Client: The target is molybdenum cofactor biosynthesis protein MoaE from a Thermoplasmata archaeon: MSPVQALKELGAPGLGGIVLFVGRVRPDRTRLGRVRALTYESHRALALEEFRALEAEARERYEVGRIVIWHRIGTVPVAEPSVVIGAASAHRRAAFDATSMLIERLKSDVPLWKSERVRPGRPLRRRPSRGPARSAG

The starting binder is a nanobody, numbered sequentially along its chain: QVQLAESGGGLVQPGGSLRLSCSASGGTDGIGYMGWYRQAPGKQRELVASIRIRSGPRTNYADSVKGRFTISRDNVEKRVYLEMNNLKPEDTAVYYCNAIKLMTQYWGQGTQVTVSS

Co-folded model of the target and the binder:
């Protein structure tokens, strides 16, 4: 998965506005330790159907010419991209609006889920910290 | 936290039928998909069926249950059902309700289904 490749796929004559969102895995602190990676899983065929439906909806609502919705499956290390979403249009507003809608709907409508991989293999001594580790929500 | 409660498991003869029910509570806004998984002794948990909760229903089934099992949903009551027909001994397993909310999975405690002569 490459944001540069996504930009190439979004490029076309007459599509002067491109908006690209890149979601990267962050090393968030959890009550079990610092995240080292996220493992993503999905119902693959169903997720692809939802991507097609979301793309069709975005094209119906906005004047966009090209759309990219790419999400990694499997274990994604911290700092690596896990998702690339983008849209290309003649003018920038449609590209922004479509990209924003796609980001929101991917999280709500696609059967895609993640689990945190924290620093395994180290004896985890649960050091007291001033962070939210061990805090009940 | 989403809480899931299953019911409807039991003992049935081959060729028989059962209907599983799952109710969701505790912050059900934002659930995008629900479904059923099963786990037989010594085996990994596997998907049986899933259904889209937001928007119109869209279903997915494991090949081993297509044509025999039907998943359905009551959007108002936040329930999903699994109607299991023509049950076979290989369908014997603990069946778990599953929900996906904002890329997080939630699980019920499971209900035993046993298909035996």
């Amino acid at each position: 998965m490459s944001p540069v490749q996504a930009l190439k796929e979004l490029g076309a004559p007459g599509l002067g506005g491109i908006v690209l969102f890149v979601g990267r895995v962050r090393p968030d602190r959890t009550r079990l330790g610092r995240v080292r990676a996220l493992t993503y899983e999905s119902h693959r065929a169903l997720a692809l159907e939802e991507f097609r439906a979301l793309e069709a909806e975005a094209r119906e609502r906005y004047e966009v010419g090209r759309i990219v919705i790419w999400h990694r499956i499997g274990t994604v290390p911290v700092a690596e991209p896990s998702v690339v979403i983008g849209a290309a249009s003649a003018h920038r507003r449609a590209a922004f609006d479509a990209t924003s809608m796609l980001i929101e709907r991917l999280k709500s409508d696609v059967p895609l889920w993640k689990s945190e991989r924290v620093r395994p293999g180290r004896p985890l001594r649960r050091r007291p910290s001033r962070g939210p580790a061990r805090s009940a929500g | 936290q989403v809480q899931l409660a299953e019911s409807g498991g039991g003992l049935v003869q081959p060729g028989g039928s059962l209907r599983l029910s799952c109710s969701a509570s505790g912050g059900t806004d934002g659930i995008g998909y629900m479904g059923w998984y099963r786990q037989a002794p010594g085996k990994q948990r596997e998907l049986v069926a899933s259904i889209r909760i937001r928007s119109g229903p869209r279903t997915n089934y494991a090949d081993s249950v297509k044509g025999r099992f039907t998943i359905s949903r009551d959007n108002v009551e936040k329930r999903v059902y699994l109607e299991m027909n023509n049950l076979k001994p290989e369908d014997t397993a603990v069946y778990y309700c599953n929900a996906i909310k904002l890329m997080t999975q939630y699980w019920g405690q499971g209900t035993q289904v046993t298909v035996s002569s």

Consultant: Every structure and binding effect discussed here is a computational prediction, not a laboratory measurement.

Client: In the binder's CDR1, Tyr33 rests against the target's Leu46, Glu50 and Pro111 and hydrogen-bonds to Glu50. What does Tyr33→Lys do?

Consultant: The candidate ranks far below the starting design, which remains the incumbent. No reliable binding arrangement emerges, so there are no new contacts to read. Lysine might seem to suit a glutamate, but a flexible charged chain probably cannot replace a ring that touches both nonpolar and polar groups.

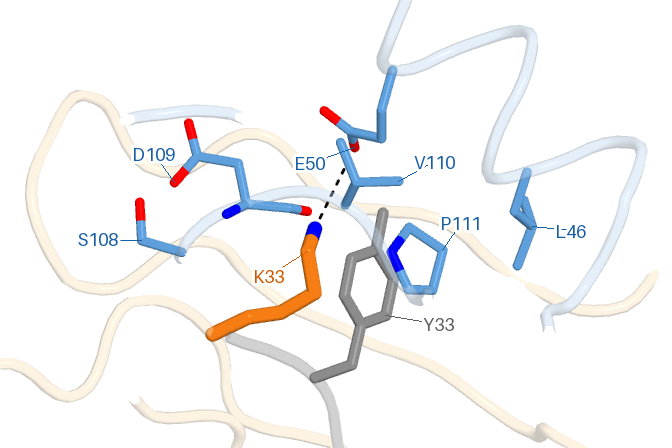
Tyr33→Lys near the target's Leu46, Glu50 and Pro111, with the old side chain gray, the new one orange and target residues blue. Here and below, any dashes link polar atoms that lie close in one sampled model; the text follows the consensus of the predictions, so the two can differ.

Client: Ser55 in CDR2 only grazes the target's Asp109. How does Ser55→Thr fare?

Consultant: It scores level with the incumbent and is not kept. Threonine brushes the target's Arg105 as well as Asp109, apparently too lightly for the added methyl group to matter.

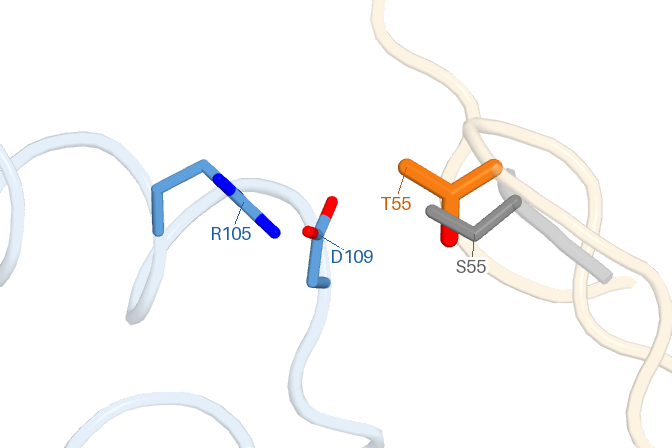
Ser55→Thr with the target's Arg105 and Asp109.

Client: What about Arg58→Lys? This CDR2 arginine lies against Leu46 and forms salt bridges with Glu49 and Glu50 on a target helix.

Consultant: The ranking is essentially unchanged, so arginine stays. Lysine retains only the bridge to Glu49, which suggests that the other contacts from this position are dispensable.

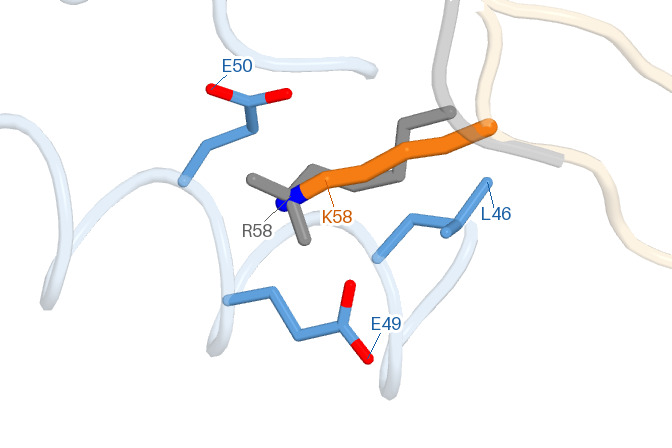
Arg58→Lys with the target's Leu46, Glu49 and Glu50.

Client: Thr104 in CDR3 makes glancing contact with the target's Trp113. Does Thr104→Gln change anything?

Consultant: It is computed to be neutral, and the incumbent stands. Glutamine skims Trp113 and Lys114, while the binder's Arg58 settles against Glu50. The longer side chain seems to find nothing firm to hold.

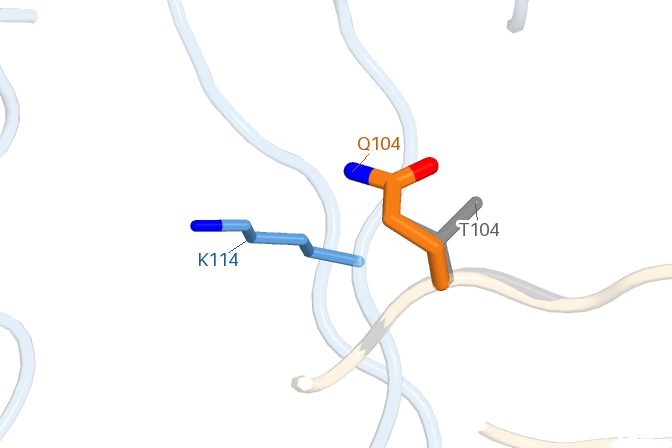
Thr104→Gln near the target's Lys114, with the old binder laid onto the new pose.

Client: Leu102, also in CDR3, leans on the target's Lys107. What happens with Leu102→Trp?

Consultant: This candidate ranks about the same, so leucine remains. Tryptophan covers Ser108 along with Lys107, and the binder's Met103 reaches the target's His71. There is room for a large ring, but this polar stretch of helix presumably offers it little reward.

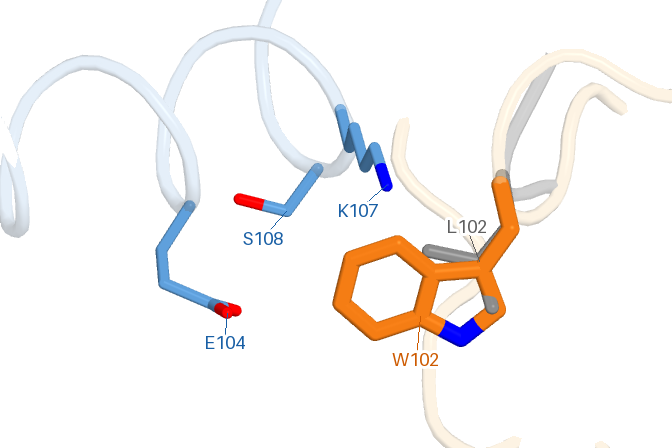
Leu102→Trp with the target's Glu104, Lys107 and Ser108.

Client: Gln105 in CDR3 sits against Trp113, on a target strand. How does Gln105→Ile compare?

Consultant: It ranks higher and becomes the incumbent. Isoleucine lies against the same tryptophan, and the binder's Met103 gains contact with the target's Tyr40. The partner is unchanged, but a branched hydrocarbon probably suits the aromatic ring better than a polar amide, which is costly to shield from water.

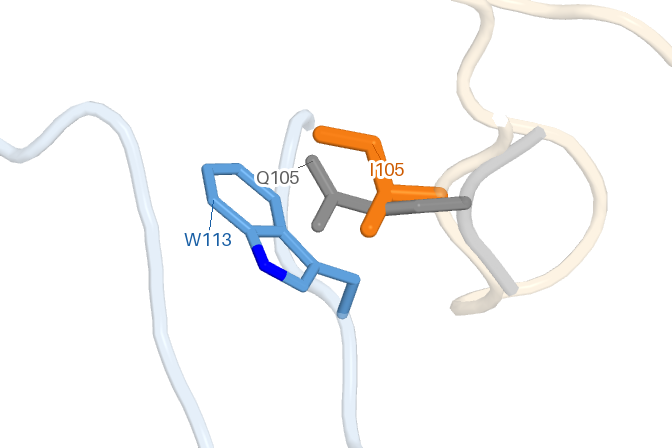
Gln105→Ile with the target's Trp113.

Client: With Ile105 in place, Thr104 still just brushes Trp113. And Thr104→Ser?

Consultant: It scores on a par with the incumbent and is left aside. Serine keeps that faint touch, while the binder's Arg58 loses its bridge to Glu50. The threonine methyl group appears to contribute little.

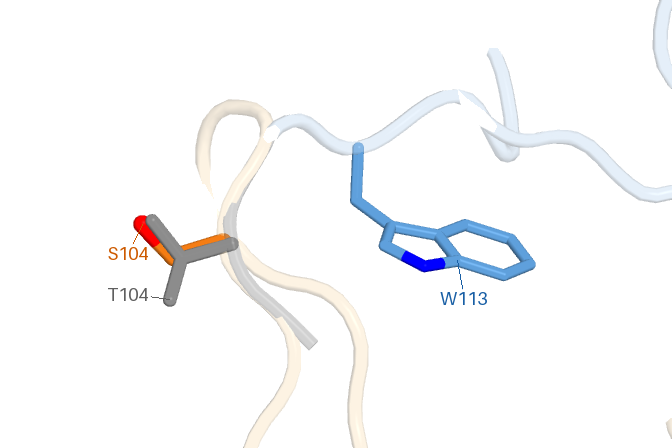
Thr104→Ser with the target's Trp113.

Client: Met103 in CDR3 touches the target's Tyr40, Leu106, Lys107 and Leu112, and its backbone hydrogen-bonds to the backbone of Lys114. What comes of Met103→Gln?

Consultant: The edit is computed to be favorable and is carried forward. Glutamine keeps the Lys107 contact and the backbone bond but gives up the rest, and the binder's Leu102 now meets Ser108. These contacts do not explain the gain. They do suggest that methionine's nonpolar contacts are not essential, and the backbone bond may be the more important feature.

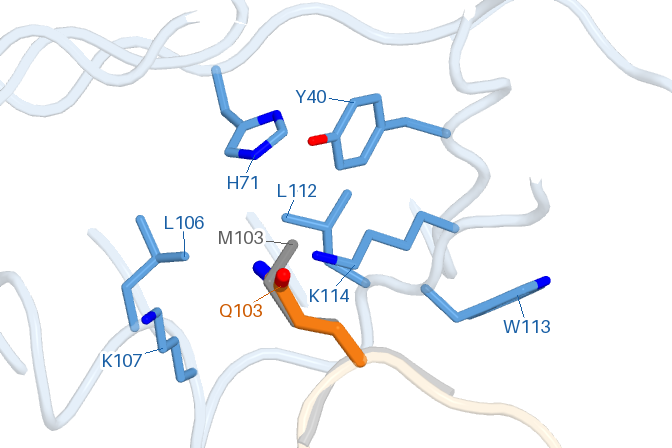
Met103→Gln with the target's Tyr40, Leu106, Lys107, Leu112 and Lys114.

Client: Ile100 in CDR3 nestles against the target's Pro111 and Trp113. What is the prediction for Ile100→Trp?

Consultant: It scores far below the incumbent, so isoleucine stays. The new ring spreads along the target from Ser108 through Trp113 and hydrogen-bonds to the backbone of Leu112. Meanwhile the binder's framework Tyr37 loses the target's His43, and its Arg54 loses Ser108. The likely trouble is bulk: the tryptophan gathers contacts of its own while upsetting the fit elsewhere.

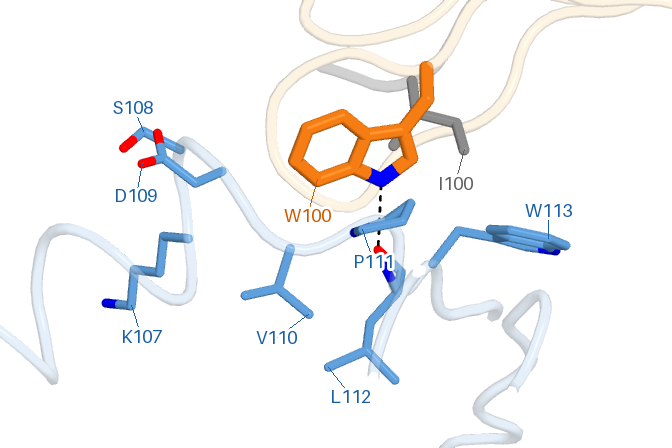
Ile100→Trp with the target's stretch from Lys107 to Trp113.

Client: Ser50 in CDR2 is only lightly in touch with the target's His43 and Leu46. How does Ser50→Pro do?

Consultant: The candidate scores above the incumbent and replaces it. Proline fits closely against both residues. Elsewhere in the binder, Arg54 draws against Asp109, Arg58 lets go of Leu46 and Glu50, and Leu102 leaves Ser108. The compact nonpolar ring probably fills space that serine leaves open, and it may also stiffen the backbone.

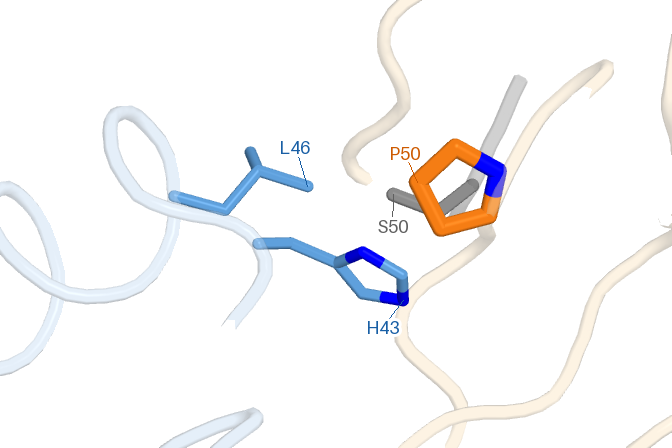
Ser50→Pro with the target's His43 and Leu46.

Client: In this incumbent, Tyr33 contacts Leu46 and Pro111 and hydrogen-bonds to Glu50. What about Tyr33→Arg?

Consultant: It ranks lower and is dropped. Arginine forms a salt bridge with Glu50, touches Asp109 and Pro111, and hydrogen-bonds to the Asp109 backbone, but it misses Leu46. The binder's Arg52 gains a bridge to Asp109 while coming close to the like charge of the target's Arg105. Tyr37 and Pro50 both lose His43, and Arg54 loses Ser108. The new polar bonds apparently cannot make up for the fit that the ring provides.

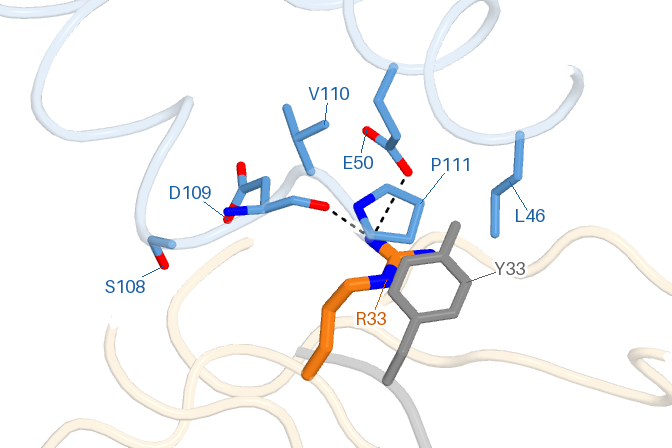
Tyr33→Arg with the target's Leu46, Glu50, Asp109 and Pro111.

Client: Does Thr104→Ile make a difference, given threonine's marginal contact with Trp113?

Consultant: The ranking hardly moves, and threonine is retained. Isoleucine merely grazes Trp113 and Lys114. With glutamine, serine and isoleucine all neutral, this side chain seems to lie outside the working interface, even though both its neighbors respond to edits.

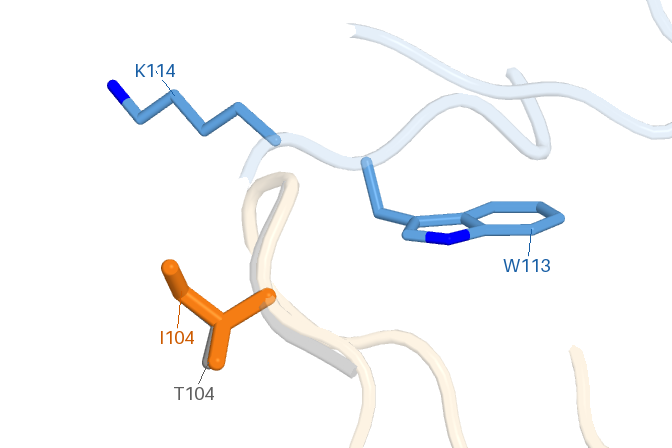
Thr104→Ile with the target's Trp113 and Lys114.

Client: How does Tyr33→Leu fare, replacing the ring that touches Leu46 and Pro111 and the hydroxyl that bonds to Glu50?

Consultant: It is computed to be strongly unfavorable, so tyrosine stays. The binder shifts on the target, leaving leucine against Asp109 and Pro111 with a backbone-to-backbone hydrogen bond to Ser108. Its Arg58 regains Glu50 and its Gln103 bonds to His71, but Tyr37 and Pro50 leave His43, Arg54 leaves Ser108, and Arg52 approaches the positive Arg105. Neither charge nor nonpolar bulk alone seems enough here. Tyrosine probably succeeds by combining a flat ring with a hydroxyl that reaches Glu50.

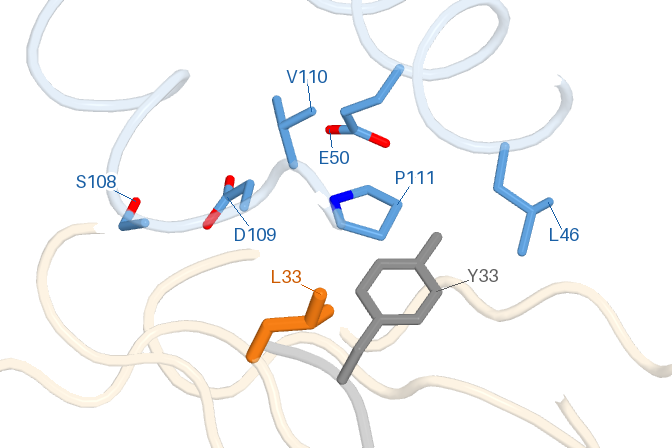
Tyr33→Leu with the target's Leu46, Glu50, Ser108, Asp109 and Pro111.

Client: Arg54 in CDR2 lies against the target's Ser108 and Asp109 and forms a salt bridge with the latter. What does Arg54→Asp do?

Consultant: It scores about the same despite the charge reversal, and is not adopted. Aspartate has no lasting contact with the target. The binder's Arg52 moves against Glu50, Arg58 bridges to Glu50, and Leu102 returns to Ser108. Either these contacts compensate, or the original salt bridge is worth little.

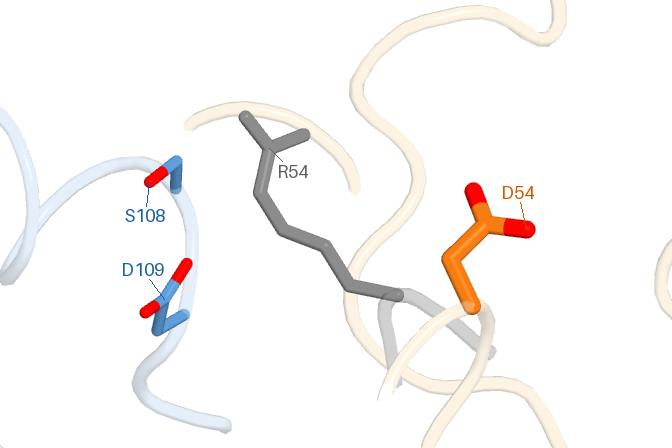
Arg54→Asp with the target's Ser108 and Asp109.

Client: And Arg54→Leu, at that same contact with Ser108 and Asp109?

Consultant: This candidate ranks alongside the incumbent, which keeps its arginine. Leucine touches both residues without any salt bridge. Since positive, negative and nonpolar side chains all fare alike, the bridge probably adds little to predicted binding, perhaps because water competes for those charges.

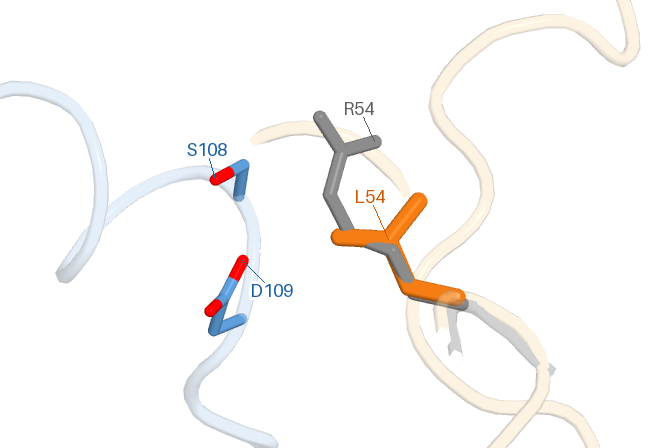
Arg54→Leu with the target's Ser108 and Asp109.

Client: Thr59 in CDR2 just skims the target's Leu46. What is the result of Thr59→Ile?

Consultant: It is computed to make no real difference, so the incumbent holds. Isoleucine is no more engaged with Leu46, and is probably too distant to benefit from being nonpolar. The binder's Arg58 gains a bridge to Glu50 and a hydrogen bond to the Glu49 backbone, without evident benefit.

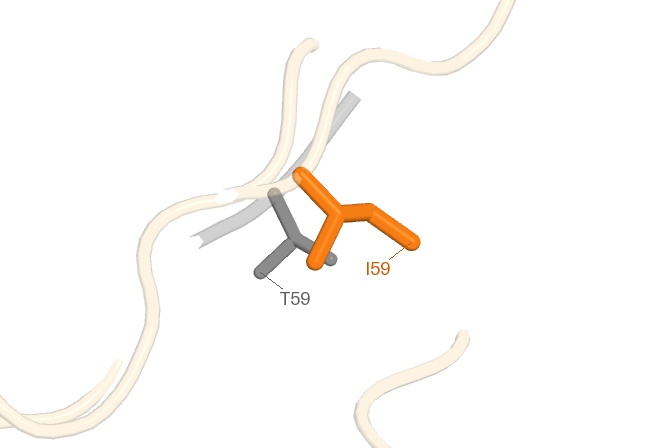
Thr59→Ile, with no target residue close enough to be drawn.

Client: Pro50 fits against His43 and Leu46. How does Pro50→Leu compare?

Consultant: It scores below the incumbent, and proline stays. Leucine touches the same residues. In the binder, Tyr37 gains a hydrogen bond to His43 and Arg58 returns to Leu46, while Arg54 eases away from Asp109. The contacts give no clear explanation, but with both serine and leucine ranking below proline, its compact shape or rigidity may matter more than nonpolar character alone.

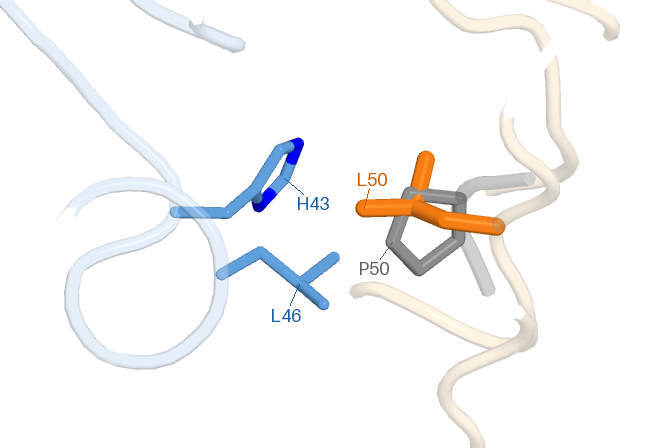
Pro50→Leu with the target's His43 and Leu46.

Client: Which design comes out best overall?

Consultant: The one carrying Ser50→Pro + Met103→Gln + Gln105→Ile. It ranks far higher than the starting design, and its interface is predicted with confidence. Its sequence is: QVQLAESGGGLVQPGGSLRLSCSASGGTDGIGYMGWYRQAPGKQRELVAPIRIRSGPRTNYADSVKGRFTISRDNVEKRVYLEMNNLKPEDTAVYYCNAIKLQTIYWGQGTQVTVSS

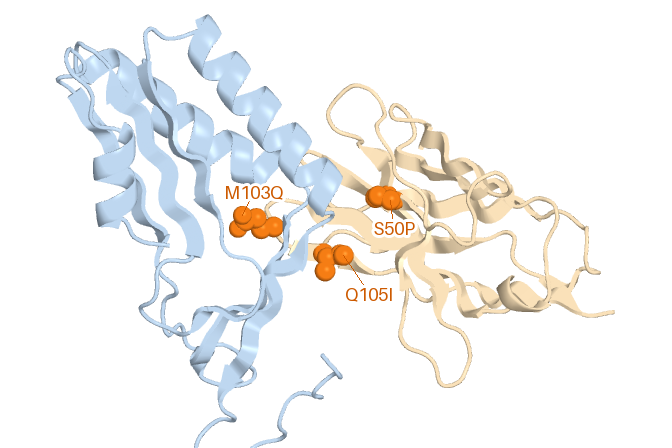
The whole final complex, with the target pale blue, the binder pale orange and the side chains that differ from the start as orange spheres.

Client: What does this target want from a binder?

Consultant: The predictions favor well-fitted side chains on two patches. Around the target's His43, Leu46 and Glu50, they favor the binder's Tyr33, whose ring also reaches Pro111, and a compact proline at position 50. Along Pro111, Trp113 and Lys114, they favor medium-sized nonpolar side chains, with isoleucine at binder positions 100 and 105. At 103 they prefer glutamine to methionine, with the backbone bond to Lys114 preserved.

The binder's framework Tyr37 and Leu47 also meet His43, and its Arg52 bridges to Glu50, though none is edited here. Positions 54, 55, 58, 59, 102 and 104 tolerate the substitutions tried without gaining from them.

The edits to avoid are lysine, arginine or leucine at 33, tryptophan at 100 and leucine at 50. Several disfavored candidates add hydrogen bonds or salt bridges while losing contact with His43, so the predictions favor preserving the overall fit over accumulating contacts.